The target was a conjugal transfer protein from Ligilactobacillus aviarius, possibly a single domain of it.

Target sequence: MLNNQSRKKGGYSLECTQKYVNPTGIFTYCGVMPEPVREYVDGKYTDRILANKVYVMQDTPDSKQNPICVKVLQPNLQELQFGQKLTFDNLLACEFFSGNRKDVYFKADNLHLKEAK

Starting nanobody, numbered sequentially along the chain: QVQLQESGGGLVQPGGSLRLSCSASGSDSIFILMGWYRQALGKQRELVANIQSDGTANYIDSVKGRFTISRDNAKNMVYLQMNSLKPEDTAVYFCNAIDYSSGRSLSLDSYWGQGTQVTVSS

The predicted pose of the binder on its target:
């Protein structure tokens, strides 16, 4: 069995991602203001922004896709408008187990606005 | 366990009004986002309006000026006042609510109601 995509440090993998979303798919911005992720050093948050949390829904034919929160590693995020279509670079997910609950976290390197037609 | 229940749907003539309500039970949380979606026969479900916990609301263009979303955080209710209804507003309307999973800000839980039919017939 080749070394591919089973959980790495941090737990992100393409195999995990494909359980939940199409990583190259189109998403819709839900209108929730992006939340900055600040640098955390020596037990304190600094003023430096490392990423932004963006709330989106995956566009699928079945349309029952749950909204997700994606941590986008863009400190200076372009302005987003409710309902805009977008795509992500290197969208990955991981599963994190806490007690009896499984949580799914998402990250991406960048987002790109897709022109509406 | 969280359950959403819609009410207020029905049959109405063009130009009429309806008020949809959605109650959330099984949680004391203030949901980070609540909203209304609709699905017309043969079409994909589409977002109509949503509203954040602080009352900030968004609408698709086709309903702006006619529909008003509001929420009551103390009662875990969300409402959609629909005025000047048109035949193209005919759809099943679904309530949606979003919260953080297990109190974590990085993961979300999504809840859906069963839907309420709105029919605008000339």

Every structure and effect on binding here was a prediction model's estimate, presumably reasonable but never measured.

The N58S/L106F candidate's predicted grip was looser than that of the starting design, the initial reference. Binder N58 in CDR2 had rested against target F82, and L106 in CDR3 against target K53 and Y105. The candidate could not be placed reliably, so its contacts offered no explanation.

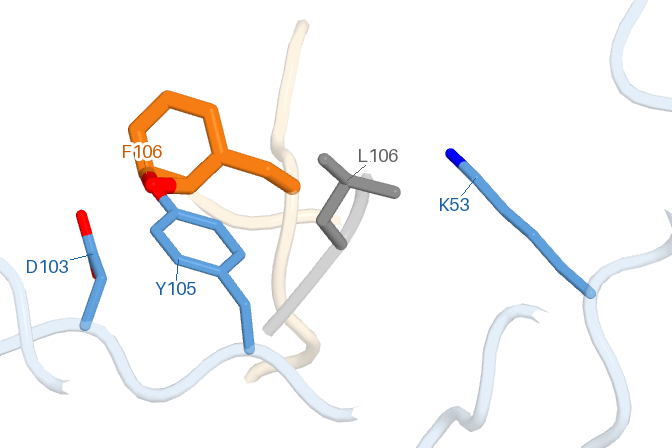
L106F with target K53, D103 and Y105, showing the old side chain in gray, the new one in orange and target residues in blue. Only one of the repeated predictions is pictured each time, with dashes for its possible hydrogen bonds; a bond that most other predictions lack is treated as absent in the text.

Y100N/S110P was predicted to bind about as well as the reference, which stayed. In CDR3, Y100 had hydrogen-bonded to target E35 and Y55, whereas the shorter asparagine only grazed Y55. Position 110 remained peripheral. The pose shifted, and new contacts with target F82, P67 and Q65 may have offset the losses.

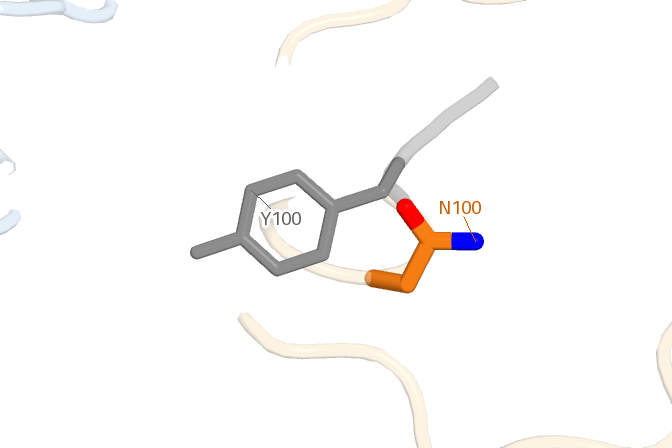
Y100N, with the old binder laid onto the new pose and no target residue near enough to draw.

With N50S/R104P, the binder was expected to bind less avidly, and the pair was dropped. N50 in CDR2 had hydrogen-bonded to the target C30 backbone, while R104 in CDR3 had formed a salt bridge with target D103 and touched F96. No dependable pose emerged to show which change mattered.

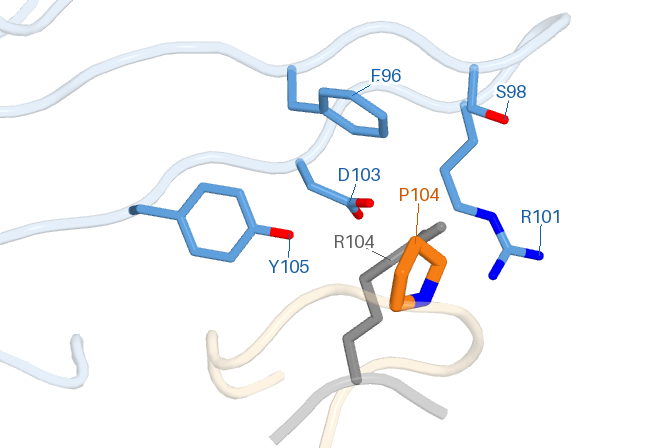
R104P with target F96, R101, D103 and Y105.

The S101T/D109E candidate was predicted to bind as strongly as the reference and was not kept. Both conservative mutations fell at CDR3 positions with little or no target contact before or after, which probably explained the indifference.

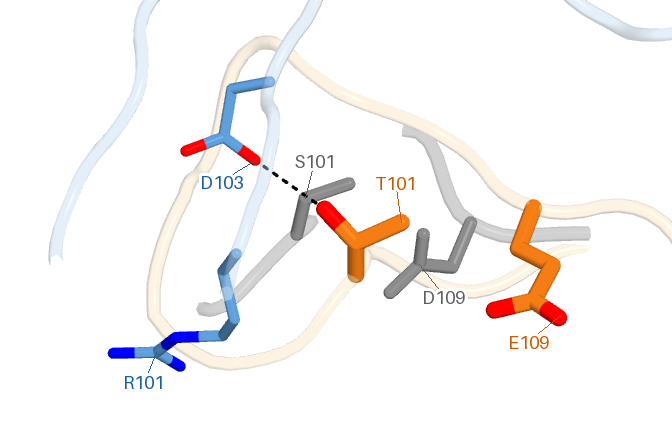
S101T/D109E with target R101 and D103.

Swapping in Q52W/S102D gave a weaker predicted binder, and the reference stood. Q52 in CDR2 had hydrogen-bonded to the target G31 backbone and touched V32, and S102 in CDR3 had hydrogen-bonded to target R101. Tryptophan might have been too bulky, but the pose was too uncertain to tell.

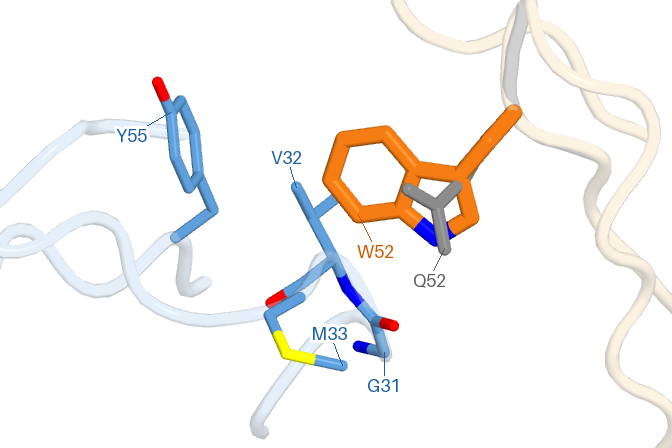
Q52W, laid onto the earlier pose, with target G31, V32, M33 and Y55.

Y100K/R104S was a probable improvement in modelled binding and became the reference. K100 traded the tyrosine's hydrogen bonds for a salt bridge with target E35, despite lying near the like-charged target K53. S104 gave up the salt bridge to target D103 and only brushed Y105, while binder L106 gained contact with target K71. The new charge pair may have helped, although neither mutation was tested alone.

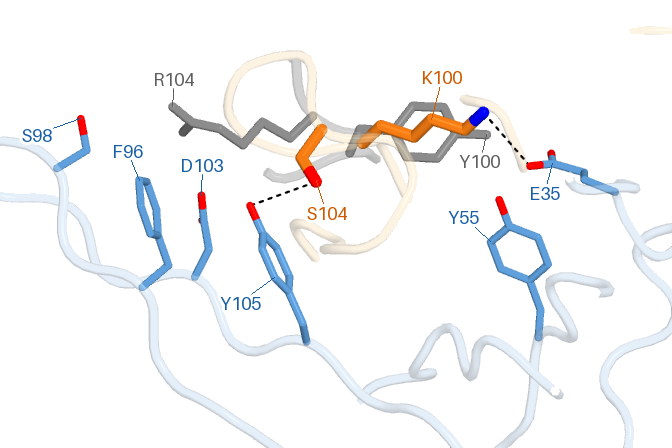
Y100K/R104S with target E35, Y55, F96, D103 and Y105.

The computed grip of S104Q/L108Q was looser, so the reference was retained. Q104 lay more fully against target Y105, but Q108 left the patch of target Y55, I68 and C69 that leucine had covered, and the pose shifted. That largely hydrophobic surface probably suited a polar amide poorly.

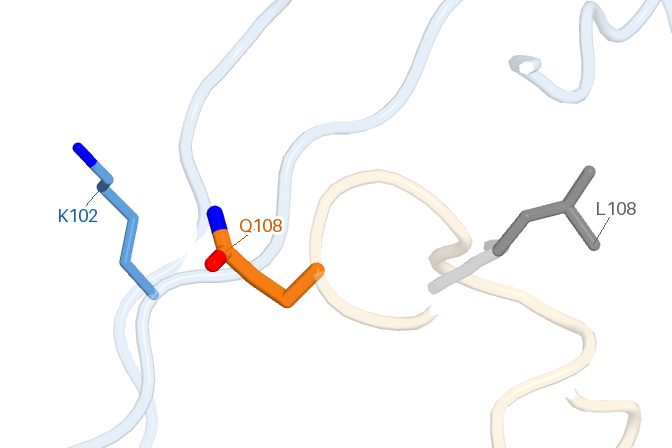
L108Q with target K102, the old binder laid onto the new pose.

I32F/I98V was predicted to bind more avidly than the reference and replaced it. In CDR1, isoleucine had touched target Y55, and the larger phenylalanine reached target V32 as well. V98 in CDR3 preserved the contact with target P67. Broader nonpolar coverage plausibly outweighed the loss of binder Q52's hydrogen bond to target G31.

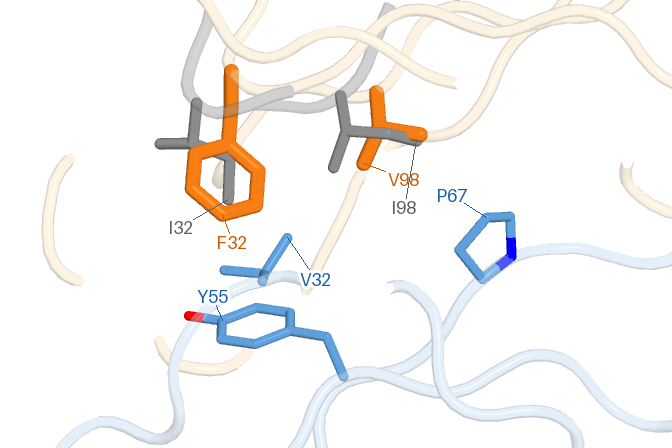
I32F/I98V with target V32, Y55 and P67.

With L106M/S107I, the binder was expected to bind more avidly, and both mutations were carried forward. The pose shifted. Leucine had rested on target K53 and Y105, whereas M106 lay against target C69, Y105 and F106 and formed backbone-to-backbone hydrogen bonds with C69 and V104. Position 107 moved from target D103 and Y105 to Y20, N66, I68, V104 and F106. Binder K100 lost its salt bridge and settled against target Y55. CDR3 seemed to gain by pairing with the target's strands while burying hydrophobic side chains.

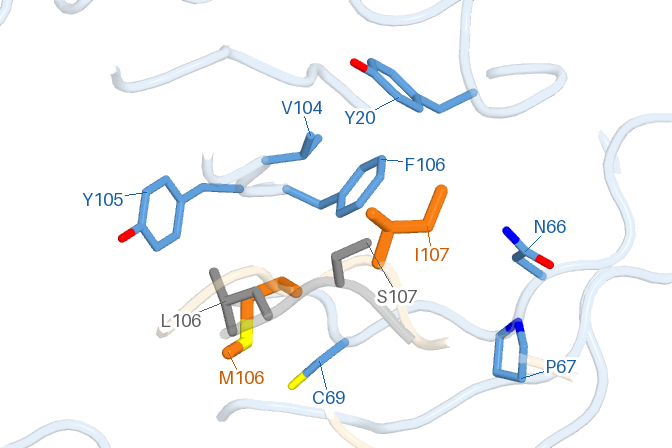
L106M/S107I with target Y20, N66, C69, V104, Y105 and F106, the old binder laid onto the new pose.

The L33W/S101R candidate was predicted to bind more strongly and became the reference. In CDR1, leucine had touched only target C30, while the broad tryptophan ring spanned target C30, V32, Y55 and P67. Binder R101 merely skimmed target N66, making tryptophan the likelier contributor, though this was not isolated. Binder S110 also gained a backbone hydrogen bond to target N66.

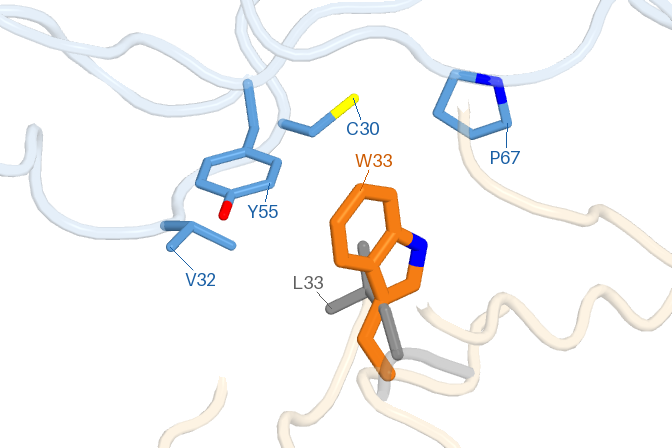
L33W with target C30, V32, Y55 and P67.

Swapping in S105Q/L108Y produced a much weaker predicted binder, which was set aside. Q105 lost the serine's hydrogen bond to the target V104 backbone, bonding to D103 instead. Y108 hydrogen-bonded to target Y55 but lost leucine's contact with I68 and its backbone pairing with P67. Binder S104 also lost the hydrogen bonds it had by then formed with target D103 and Y105. The larger residues probably disturbed the loop's fit.

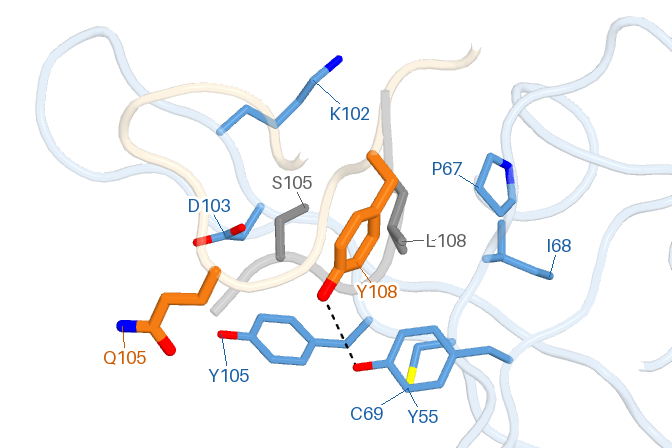
S105Q/L108Y with target Y55, P67, I68, D103 and Y105.

G103N/D109G was a probable impairment of modelled binding and was not adopted. Neither CDR3 position had much target contact before or after, yet binder S104 and S105 lost their hydrogen bonds to target Y105 and V104, respectively. Moving glycines in and out may have changed the loop's preferred shape.

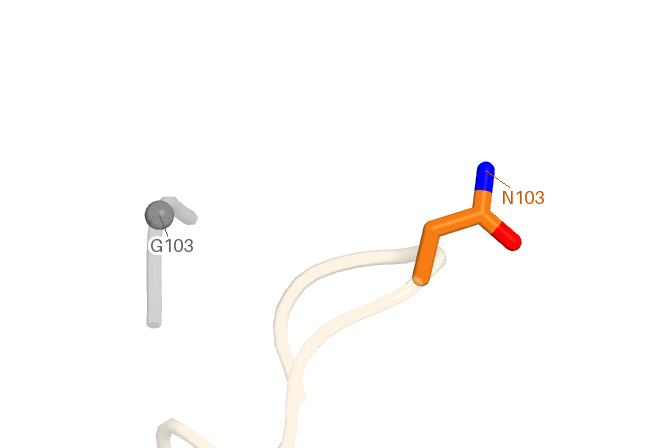
G103N, with the old binder laid onto the new pose and no target residue within drawing range.

The K100Y/L108M candidate had a looser predicted grip, leaving the reference unchanged. Y100 hydrogen-bonded to target Y55 but no longer nestled against it as lysine had. M108 retained leucine's side-chain contacts without the backbone bond to target P67, and binder S104 parted from target Y105. Similar hydrophobic character apparently did not guarantee the same backbone fit.

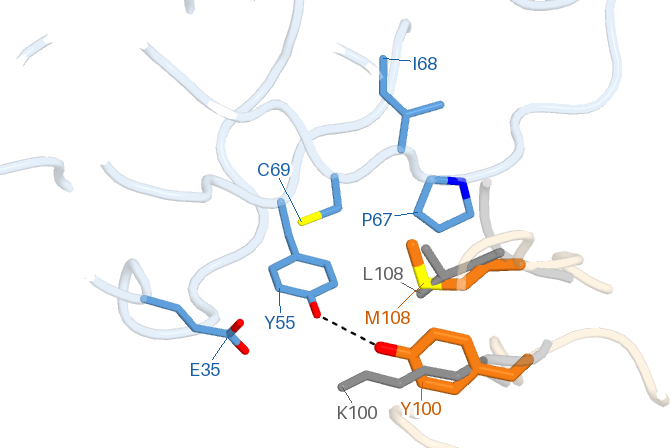
K100Y/L108M with target E35, Y55, P67, I68 and C69.

F32L/K100H was predicted to bind far less avidly than the reference and was discarded. Binder F32 had covered target V32 and Y55, and K100 had both touched and hydrogen-bonded to Y55. Each replacement only grazed that tyrosine, suggesting that the shorter side chains left it poorly covered.

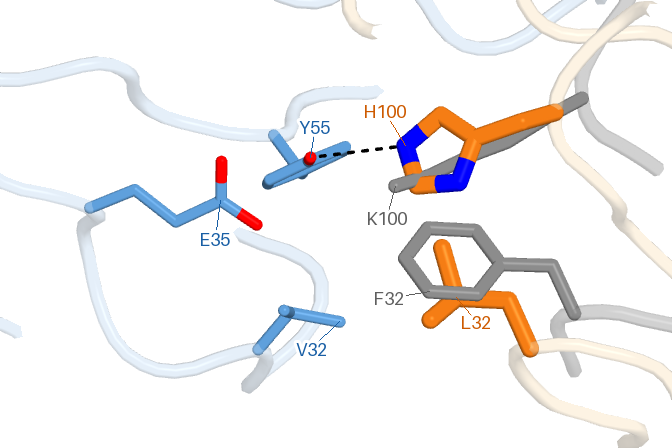
F32L/K100H with target V32, E35 and Y55.

With K100I/S105R, the binder was expected to bind far less avidly, so the reference held. I100 made no lasting target contact. R105 formed a salt bridge with target E35 and a hydrogen bond with Y55, but abandoned serine's contacts with target D103 and V104. The new charge pair apparently could not compensate for loosening the strand contacts and losing the lysine.

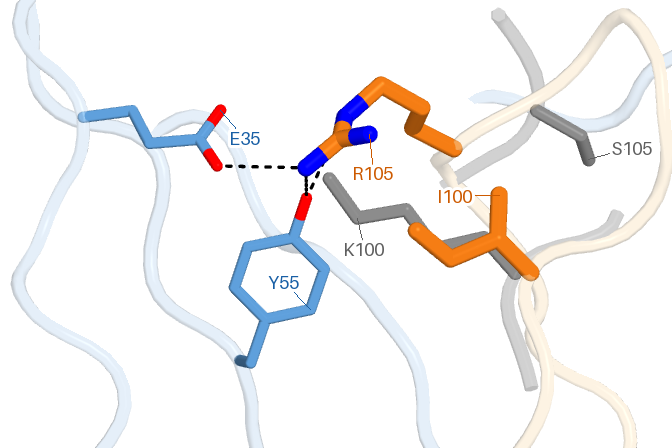
K100I/S105R with target E35 and Y55, the old binder laid onto the new pose.

The Y59G/S105K candidate was predicted to bind less strongly and was not kept. Position 59 in CDR2 stayed at the fringe of target F82. K105 touched target D103 without a salt bridge and lost the hydrogen bond to V104, while binder M106 withdrew from target V70, K71 and F106. The lysine may have unsettled its neighbor, though glycine could also have loosened CDR2.

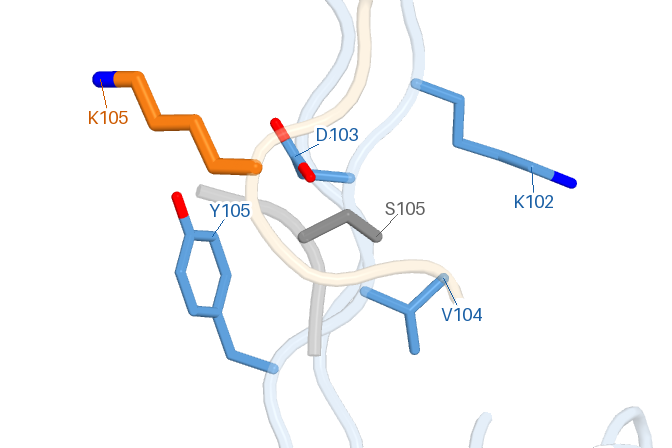
S105K with target K102, D103, V104 and Y105.

Swapping in N58L/M106I gave a much weaker predicted binder, and the reference remained. L58 kept the contact with target F82 and added G31. I106 touched target V104 but lost the backbone bond to it, along with methionine's reach to V70, K71 and F106. A shorter, branched side chain probably fitted this site less well.

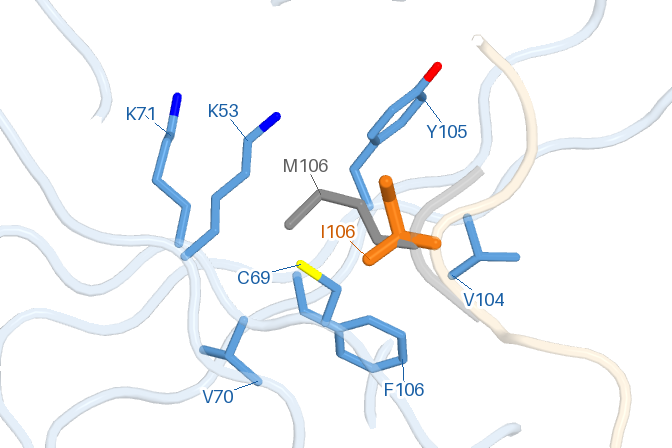
M106I with target C69, V70, K71, V104, Y105 and F106.

G103S/S105L was a probable impairment of modelled binding and was dropped. Position 103 lost its faint contact with target R101. L105 still touched target D103 but, lacking serine's hydroxyl, made no hydrogen bond to V104. Binder S104 again left target Y105, consistent with this stretch needing small residues.

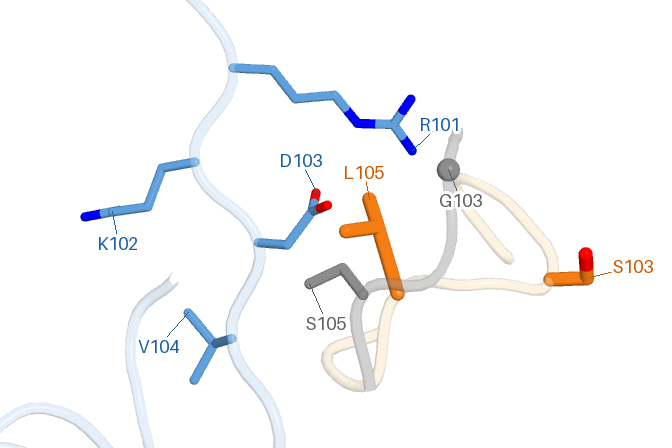
G103S/S105L with target R101, K102, D103 and V104.

The best design carried I32F/L33W/I98V/Y100K/S101R/R104S/L106M/S107I. It had a confidently modelled interface and was predicted to bind far better than the start.

Final sequence: QVQLQESGGGLVQPGGSLRLSCSASGSDSIFFWMGWYRQALGKQRELVANIQSDGTANYIDSVKGRFTISRDNAKNMVYLQMNSLKPEDTAVYFCNAVDKRSGSSMILDSYWGQGTQVTVSS

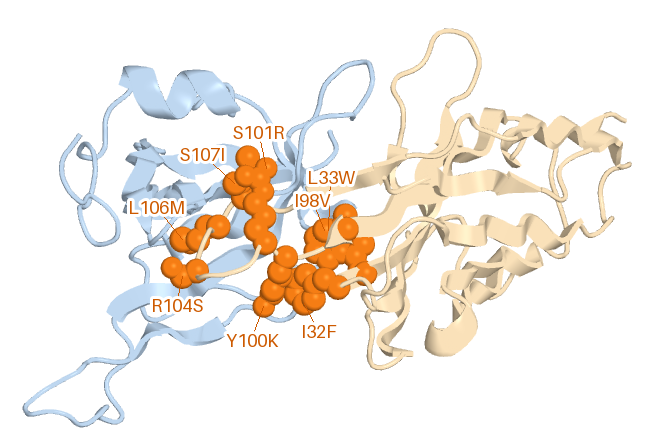
The final complex, with the target in pale blue, the binder in pale orange and mutated side chains as orange spheres.

The predictions favored a CDR3 that paired its backbone with target P67, C69 and V104 and presented hydrophobic side chains: unbranched methionine at binder position 106, isoleucine at 107 and leucine at 108. They also favored aromatics at binder positions 32 and 33 over target V32 and Y55, with a long lysine at 100 against Y55. Small residues suited binder positions 103 to 105, where serines hydrogen-bonded to target D103, V104 and Y105. Binder L47, N50, N58 and I60 supported the interface around target F82, as Y37 and W112 did at target M57.

In the final pose, the predictions argued against enlarging binder positions 103 and 105, replacing K100 or L108, shrinking F32, branching at 106, or adding a salt bridge at the expense of strand contacts. Because mutations always came in pairs, these preferences remained inferences about individual residues.